# Mutating a nanobody against a microsporidian DOC domain

A proline, its side chain curled back into a rigid ring, sits in a loop beside the strands of our target site. The target is a DOC domain-containing protein from Microsporidia, and the binder is a 116-residue nanobody. Every structure and binding effect here is computed rather than measured.

Target sequence: MNIRLSSSKRDHGVKELLSSDLSEYWATDDSLPHGIQFTFCKLTYVEEVRIFLSHSQDDSYTPREIEVLCGLTESTIDSIILTSLLEPEGYIVFNVNKKCFFLQIIILSNHQEGKDSHIRNIKIMESKTKEMYLKVEQ

Starting nanobody: QLQLVESGGGLVQAGGSLRLSCTASGSTNGMGWFRQGPGKEREFVAYITGISLRTYYADSVKGRFTISRDNAKNTLYLQMNSLKSEDTAVYYCAAFGWDGGFKVVWGKGTRVTVSS

Folding the sequences together gives this model.
């Protein structure tokens, strides 16, 4: 499995995004939109994506519009959900319920017209009780 | 590489309408319109998905702007009605290309000026 970020600040990349330590976070280092792409080694059922956001800690770095996309090929990736969030605190759950080779998360906007975004954790759920093991590919 | 070419910008009176177009040199995933007003950061205007054609709008343009696309022509549209002076900006077409959403391709922009 491969994980790619659109951009990241030093020491705020994939490792911090996947860390269960919620004081750590992925921080972007570019203009909106921002993105995460998961490329799976085999056709993979994804039930949910869970994203930890904290407006109280991240203020203008807090995503507002988030899109989750899934596809079998890069040319057939399409939107599953686009959600506008109001001052989120905690895990936001995105229902996918599809088999994917590609899974994308796109941040289209932030609160308070912020430019860079923070995400403190992401989980991919194969079922409501089974979390996918995510590891940085070297 | 994927190229995007915008057209349709110009000078229009407040209350008027313009239709912007953006032609892509190849297939794309989601596409959107962003704009940059004088002295401001680039801001989201509207977005449309690649296959399901779901649409999303900034609050400032809801009810006045309509995004659409013709995948057979690789062309994105923005119909802008009831234009206000606040809509004056350079409008950019953006697309998420073959490399997924983390790589965004931008057009050069088309200027829209709304006068009283």

Numbering runs sequentially along each chain, without an antibody scheme. Each variant is built on, and compared with, the best design so far: the working design.

## D99P

The binder's D99, in the CDR3 loop, has no lasting target contact. Is the D99P variant predicted to strengthen or weaken binding?

Prediction: Neither; binding stays about the same. Proline only grazes target E74, and binder F102 gains contact with target I36. We keep the starting design.

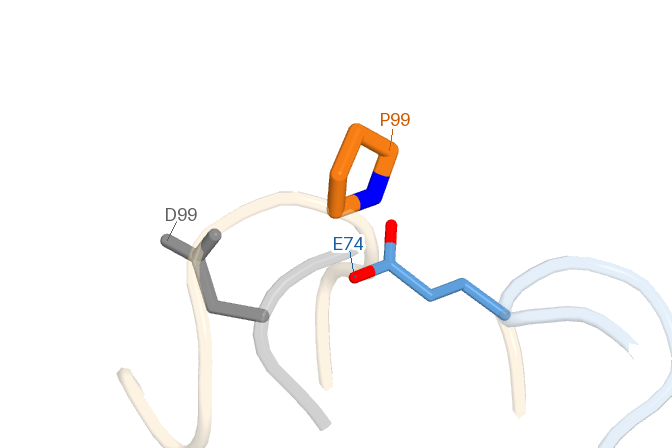
D99P beside target E74, with the old side chain gray, the new one orange and the target blue. Only one of the repeated predictions is pictured each time, with dashes for its possible hydrogen bonds; the text goes by what most predictions agree on, which may be fewer bonds.

## V104S

Later in CDR3, V104 rests against the target's loop proline, P33. Could V104S cost the binder some of its grip?

Prediction: No, the grip tightens. Serine still meets P33. Binder W98 gains contact with target Q37 and the binder's G100 backbone hydrogen-bonds to target R4, while binder N29 loses its bond to the backbone of target E74. A small polar residue may suit this partly polar target loop. V104S joins the working design.

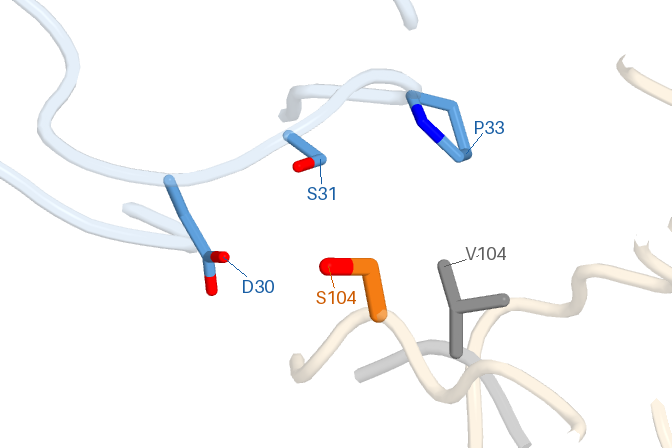
V104S with target D30, S31 and P33.

## S52G

In CDR2, S52 hydrogen-bonds to target D78 through both backbone and side chain. After S52G, does the nanobody bind more or less avidly?

Prediction: Apparently neither. Both bonds disappear, as do binder I51's contact with target T76 and binder S104's with target P33. The serine's bonds seem dispensable, but with nothing gained, S52 stays.

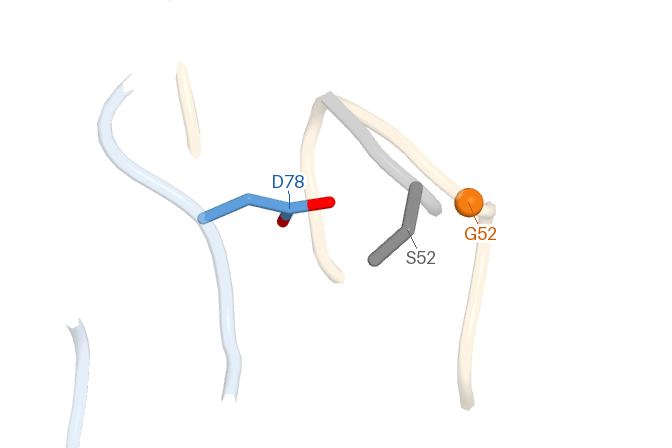
S52G with target D78.

## S52Y and G101N

This variant replaces the same D78-bonding serine along with CDR3's G101, which brushes target R4. Does the pair tend to improve or spoil binding?

Prediction: It tends to spoil it. Tyrosine lies against target D78 without hydrogen bonds, asparagine finds no steady partner, and binder W98 loses target Q37. Since glycine is tolerated at 52, lost bonds alone are an unlikely cause; tyrosine's bulk or the asparagine could be responsible. Neither is kept.

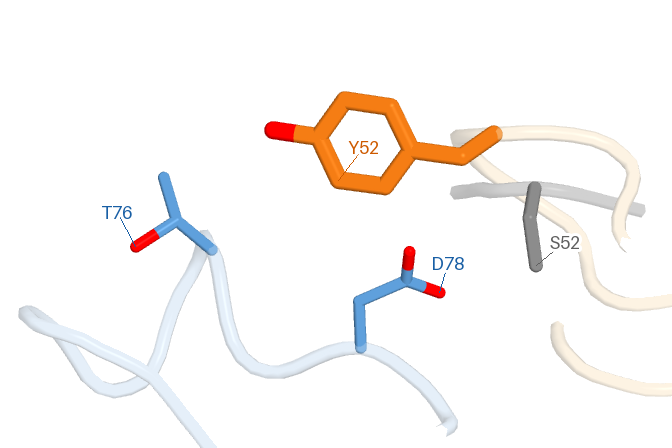
S52Y with target T76 and D78.

## I51R

CDR2's I51 lies against target T76 and D78. Is I51R expected to strengthen or weaken binding?

Prediction: Neither; binding looks much the same. Arginine touches D78 without forming a salt bridge and gives up T76. Binder Y56 gains target E65, perhaps offsetting hydrogen bonds lost by binder S52 and G100. I51 stays.

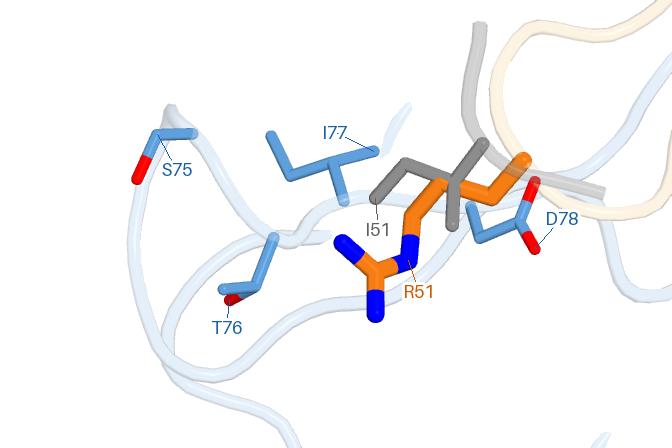
I51R with target S75, T76, I77 and D78.

## F96L

Near the start of CDR3, F96 presses against target P33 and I106. Could F96L loosen the binder's hold?

Prediction: No, the hold tightens. Leucine keeps both partners. Binder N29, R54 and F102 gain contacts with target I77, S79 and R4, respectively, although binder G100 loses its bond to R4. A smaller hydrophobic side chain may let the surrounding loops settle better. F96L is carried forward.

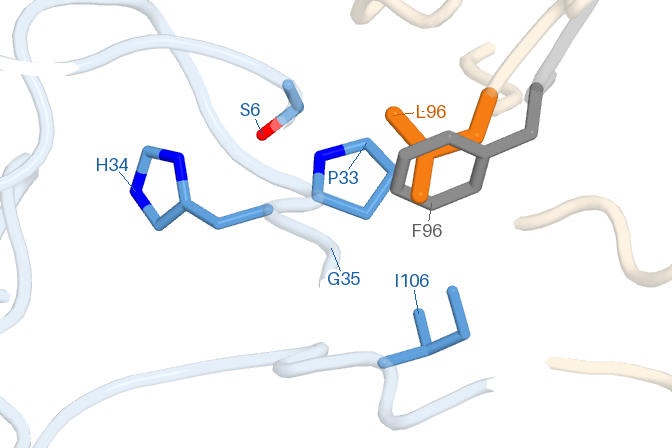
F96L with target P33, H34, G35 and I106.

## D99R

Back in CDR3, D99 still lacks a steady target partner. With its charge reversed by D99R, does the nanobody bind more or less avidly?

Prediction: Less avidly, it seems. Arginine finds no partner either, while binder N29 loses target I77 and binder Y47 loses target L82. Local contacts don't explain the result. D99 stays.

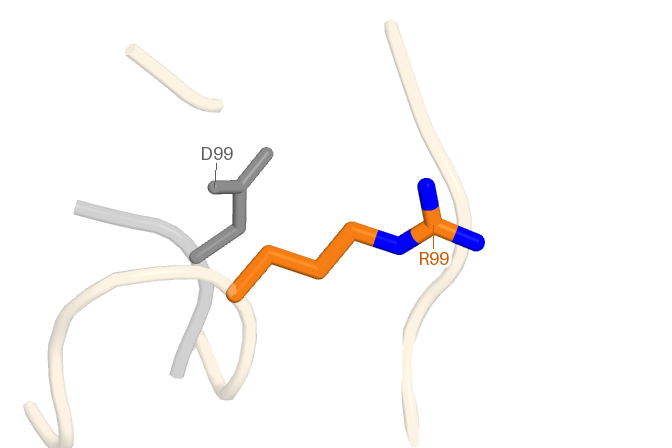
D99R, with no target residue near enough to draw.

## W98S and S104V

In CDR3, W98 now leans on target E74, while S104 touches target P33 and hydrogen-bonds to the backbone of target S31. Does pairing W98S with S104V tend to improve or spoil binding?

Prediction: It spoils it badly. The variant cannot be placed reliably on the target. Valine undoes an earlier gain and lacks serine's hydroxyl, but its effect can't be separated from that of losing tryptophan. Both mutations are dropped.

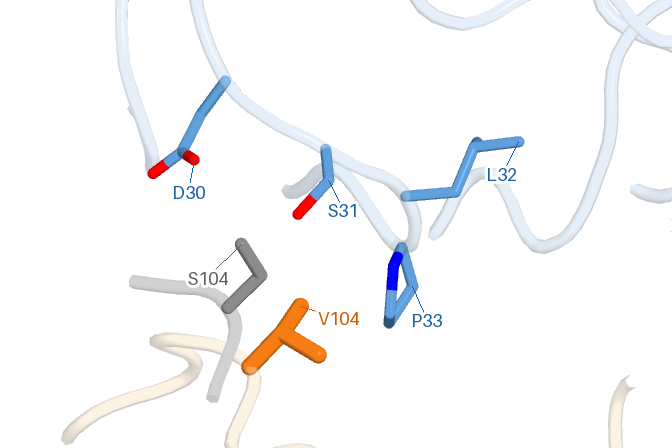
S104V with target D30, S31, L32 and P33.

## W98Y and F102K

Binder W98 touches target E74, and its CDR3 neighbor F102 spreads across target R4, L5, S6, G35, I36 and Q37. Are W98Y and F102K together predicted to strengthen or weaken binding?

Prediction: They weaken it greatly. No dependable binding arrangement emerges. Replacing a well-nestled ring with a charged chain is a plausible cause, though W98Y may contribute. The working design is unchanged.

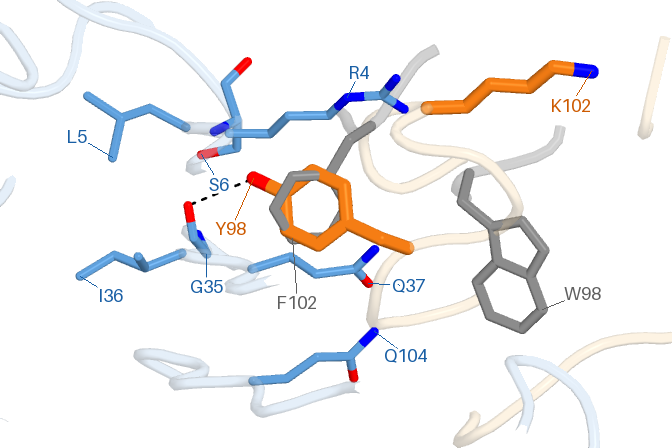
W98Y and F102K with target R4 to S6, G35 to Q37, and Q104.

## N29S and G101S

CDR1's N29 touches target I77 and hydrogen-bonds to target Q104, while binder G101 skims target R4. Could serines at both positions cost some grip?

Prediction: Yes, the grip loosens sharply. Binder S29 has no steady contact, S101 still only skims R4, and binder R54 loses its bond to target S79. Serine may be too short at 29, but neither mutation is tested alone. Both are set aside.

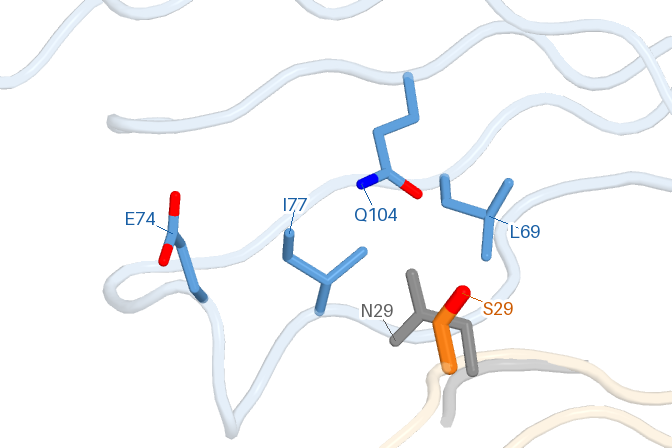
N29S with target L69, E74, I77 and Q104.

## I51P and L96K

Binder I51 meets target T76 and D78, and binder L96 meets target P33 and I106. After I51P and L96K, is binding more or less avid?

Prediction: Far less avid, with no trustworthy placement on the target. Proline could distort CDR2, and lysine would bring a charge to a hydrophobic patch. Either might explain the loss, and neither is kept.

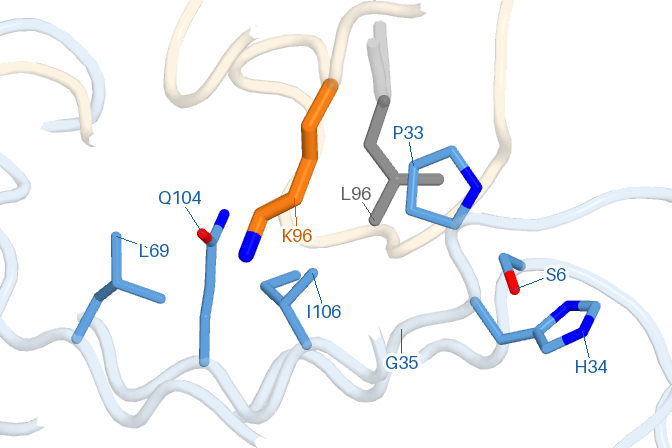
L96K laid onto the working design's pose, near target P33, Q104 and I106.

## F102M

Binder F102 bridges two target stretches, R4 to S6 and G35 to Q37. Does F102M alone tend to improve or spoil binding?

Prediction: It spoils it severely. Methionine keeps the second stretch and reaches target Q104, but abandons the first. Binder N29 and R54 also lose contacts. Hydrophobicity alone seems insufficient; spanning both stretches may take a broad, flat ring. F102 stays.

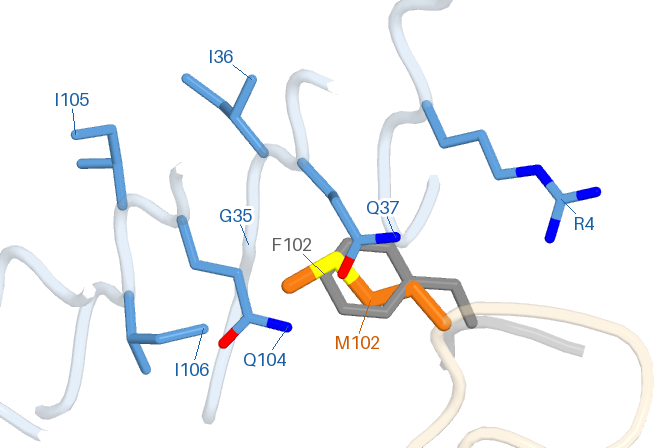
F102M with target R4, G35, I36, Q37 and Q104.

## K103E

CDR3's K103 lightly brushes target S6 and D30. Is K103E predicted to strengthen or weaken binding?

Prediction: It weakens it greatly. Glutamate makes no lasting contact. Binder F34, F44 and F102 find new partners, but binder N29, F34 and W98 lose target I77, L32 and E74, respectively. Repulsion from target D30 may be shifting the interface. We keep K103.

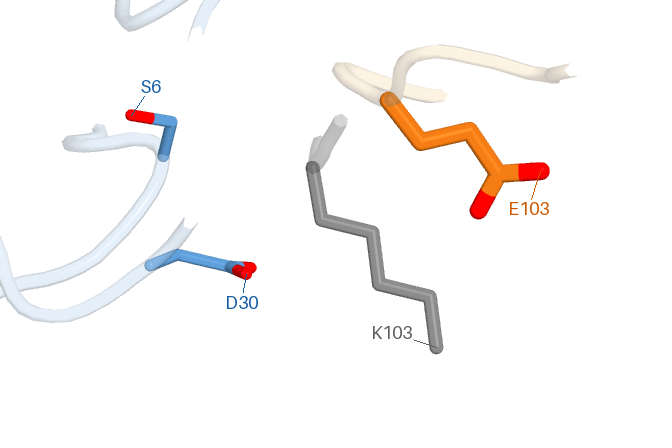
K103E with target S6 and D30.

## S52D

Binder S52 still hydrogen-bonds to target D78. Could S52D cost the binder some of its grip?

Prediction: Yes, a great deal. Aspartate holds no steady contact, and nearby binder I51 and R54 lose target T76 and S79, despite gains elsewhere. Glycine gives up the same D78 bonds harmlessly, so repulsion between the aspartates is the likelier cause. S52 remains.

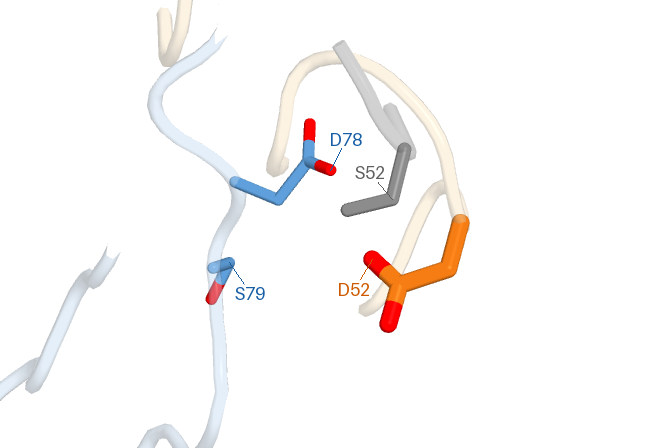
S52D with target D78 and S79.

## G101P

Binder G101, just before F102, makes only glancing contact with target R4. After G101P, does the nanobody bind more or less avidly?

Prediction: More avidly, it seems. Proline's contact with R4 is still light, while binder W98 gains target S75. Proline restricts the backbone and may steady CDR3 in a useful shape. G101P enters the working design.

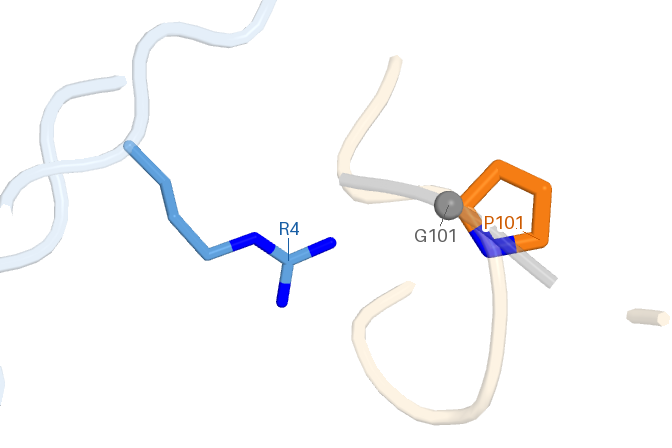
G101P with target R4.

## G97D and W98T

In CDR3, G97 has no steady target partner, and W98 rests on target E74 and S75. Do G97D and W98T together tend to improve or spoil binding?

Prediction: They tend to improve it. Aspartate has no lasting contact and threonine only grazes target Q104. However, binder N29 now hydrogen-bonds to the backbone of target I77, and the binder's P101 backbone to target R4.

Those bonds may reflect a better-seated loop, even though binder L96 and S104 lose target I106 and P33, and binder D99 nears the like-charged target E74. Neither mutation can claim the credit alone, and both are kept.

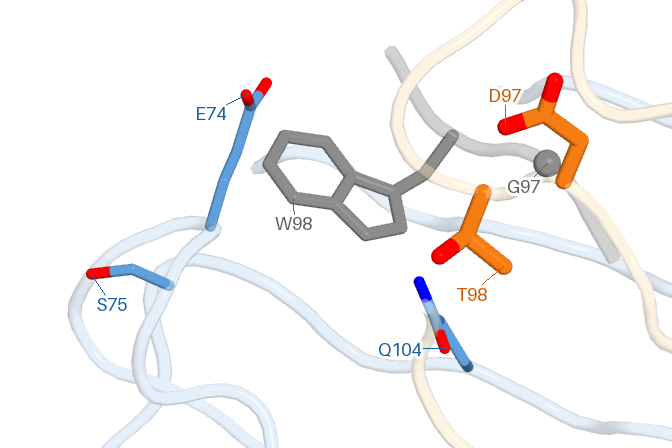
G97D and W98T with target E74, S75 and Q104.

## Y47F

The binder's framework residue Y47 lies against target E67, L82 and L108 and hydrogen-bonds to E67. Is Y47F, which removes its hydroxyl, expected to strengthen or weaken binding?

Prediction: It weakens it greatly. Phenylalanine still touches E67 and L108 but loses the hydrogen bond and L82, and binder N29 loses its bond to target I77. The hydroxyl probably anchors this part of the interface. Y47 stays.

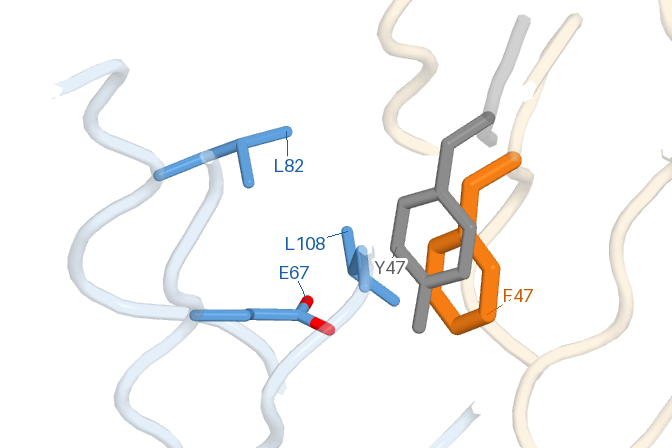
Y47F with target E67, L82 and L108.

## The final design: F96L, G97D, W98T, G101P and V104S

The best design carries these five mutations, all in CDR3. It is predicted to bind far better than the start, with a confidently modelled interface.

Final sequence: QLQLVESGGGLVQAGGSLRLSCTASGSTNGMGWFRQGPGKEREFVAYITGISLRTYYADSVKGRFTISRDNAKNTLYLQMNSLKSEDTAVYYCAALDTDGPFKSVWGKGTRVTVSS

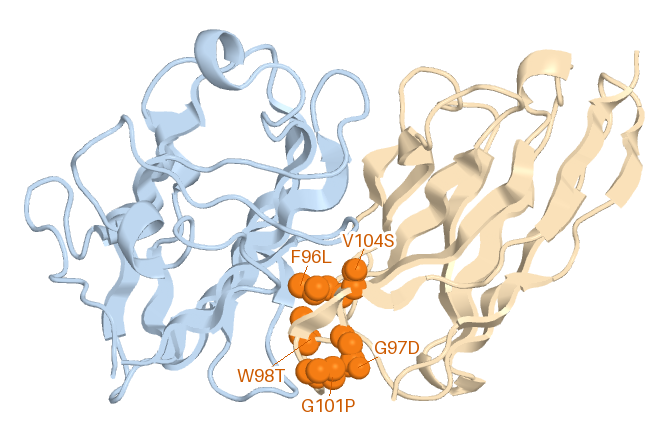
The final complex, with the target pale blue, the binder pale orange and the mutated side chains as orange spheres.

## What this target wants from a binder

The predictions favor two aromatic anchors on the binder: phenylalanine at 102, spanning target R4 to S6 and G35 to Q37, and tyrosine at 47, offering its hydroxyl to target E67.

In CDR3, they favor leucine at 96, rigid proline at 101, lysine at 103 and a small polar serine at 104. The last two end up bonded to the target backbone at S6 and S31. Binder D97 and T98 are supported only as a pair, and the case for keeping N29 also rests on a double mutation.

CDR2 tolerates arginine at 51 or glycine at 52 without predicted benefit. The predictions argue against acidic residues at binder positions 52 and 103, near target D78 and D30, and against arginine at 99. They also strongly disfavor losing the ring at 102 or the hydroxyl at 47, however conservative those swaps may look.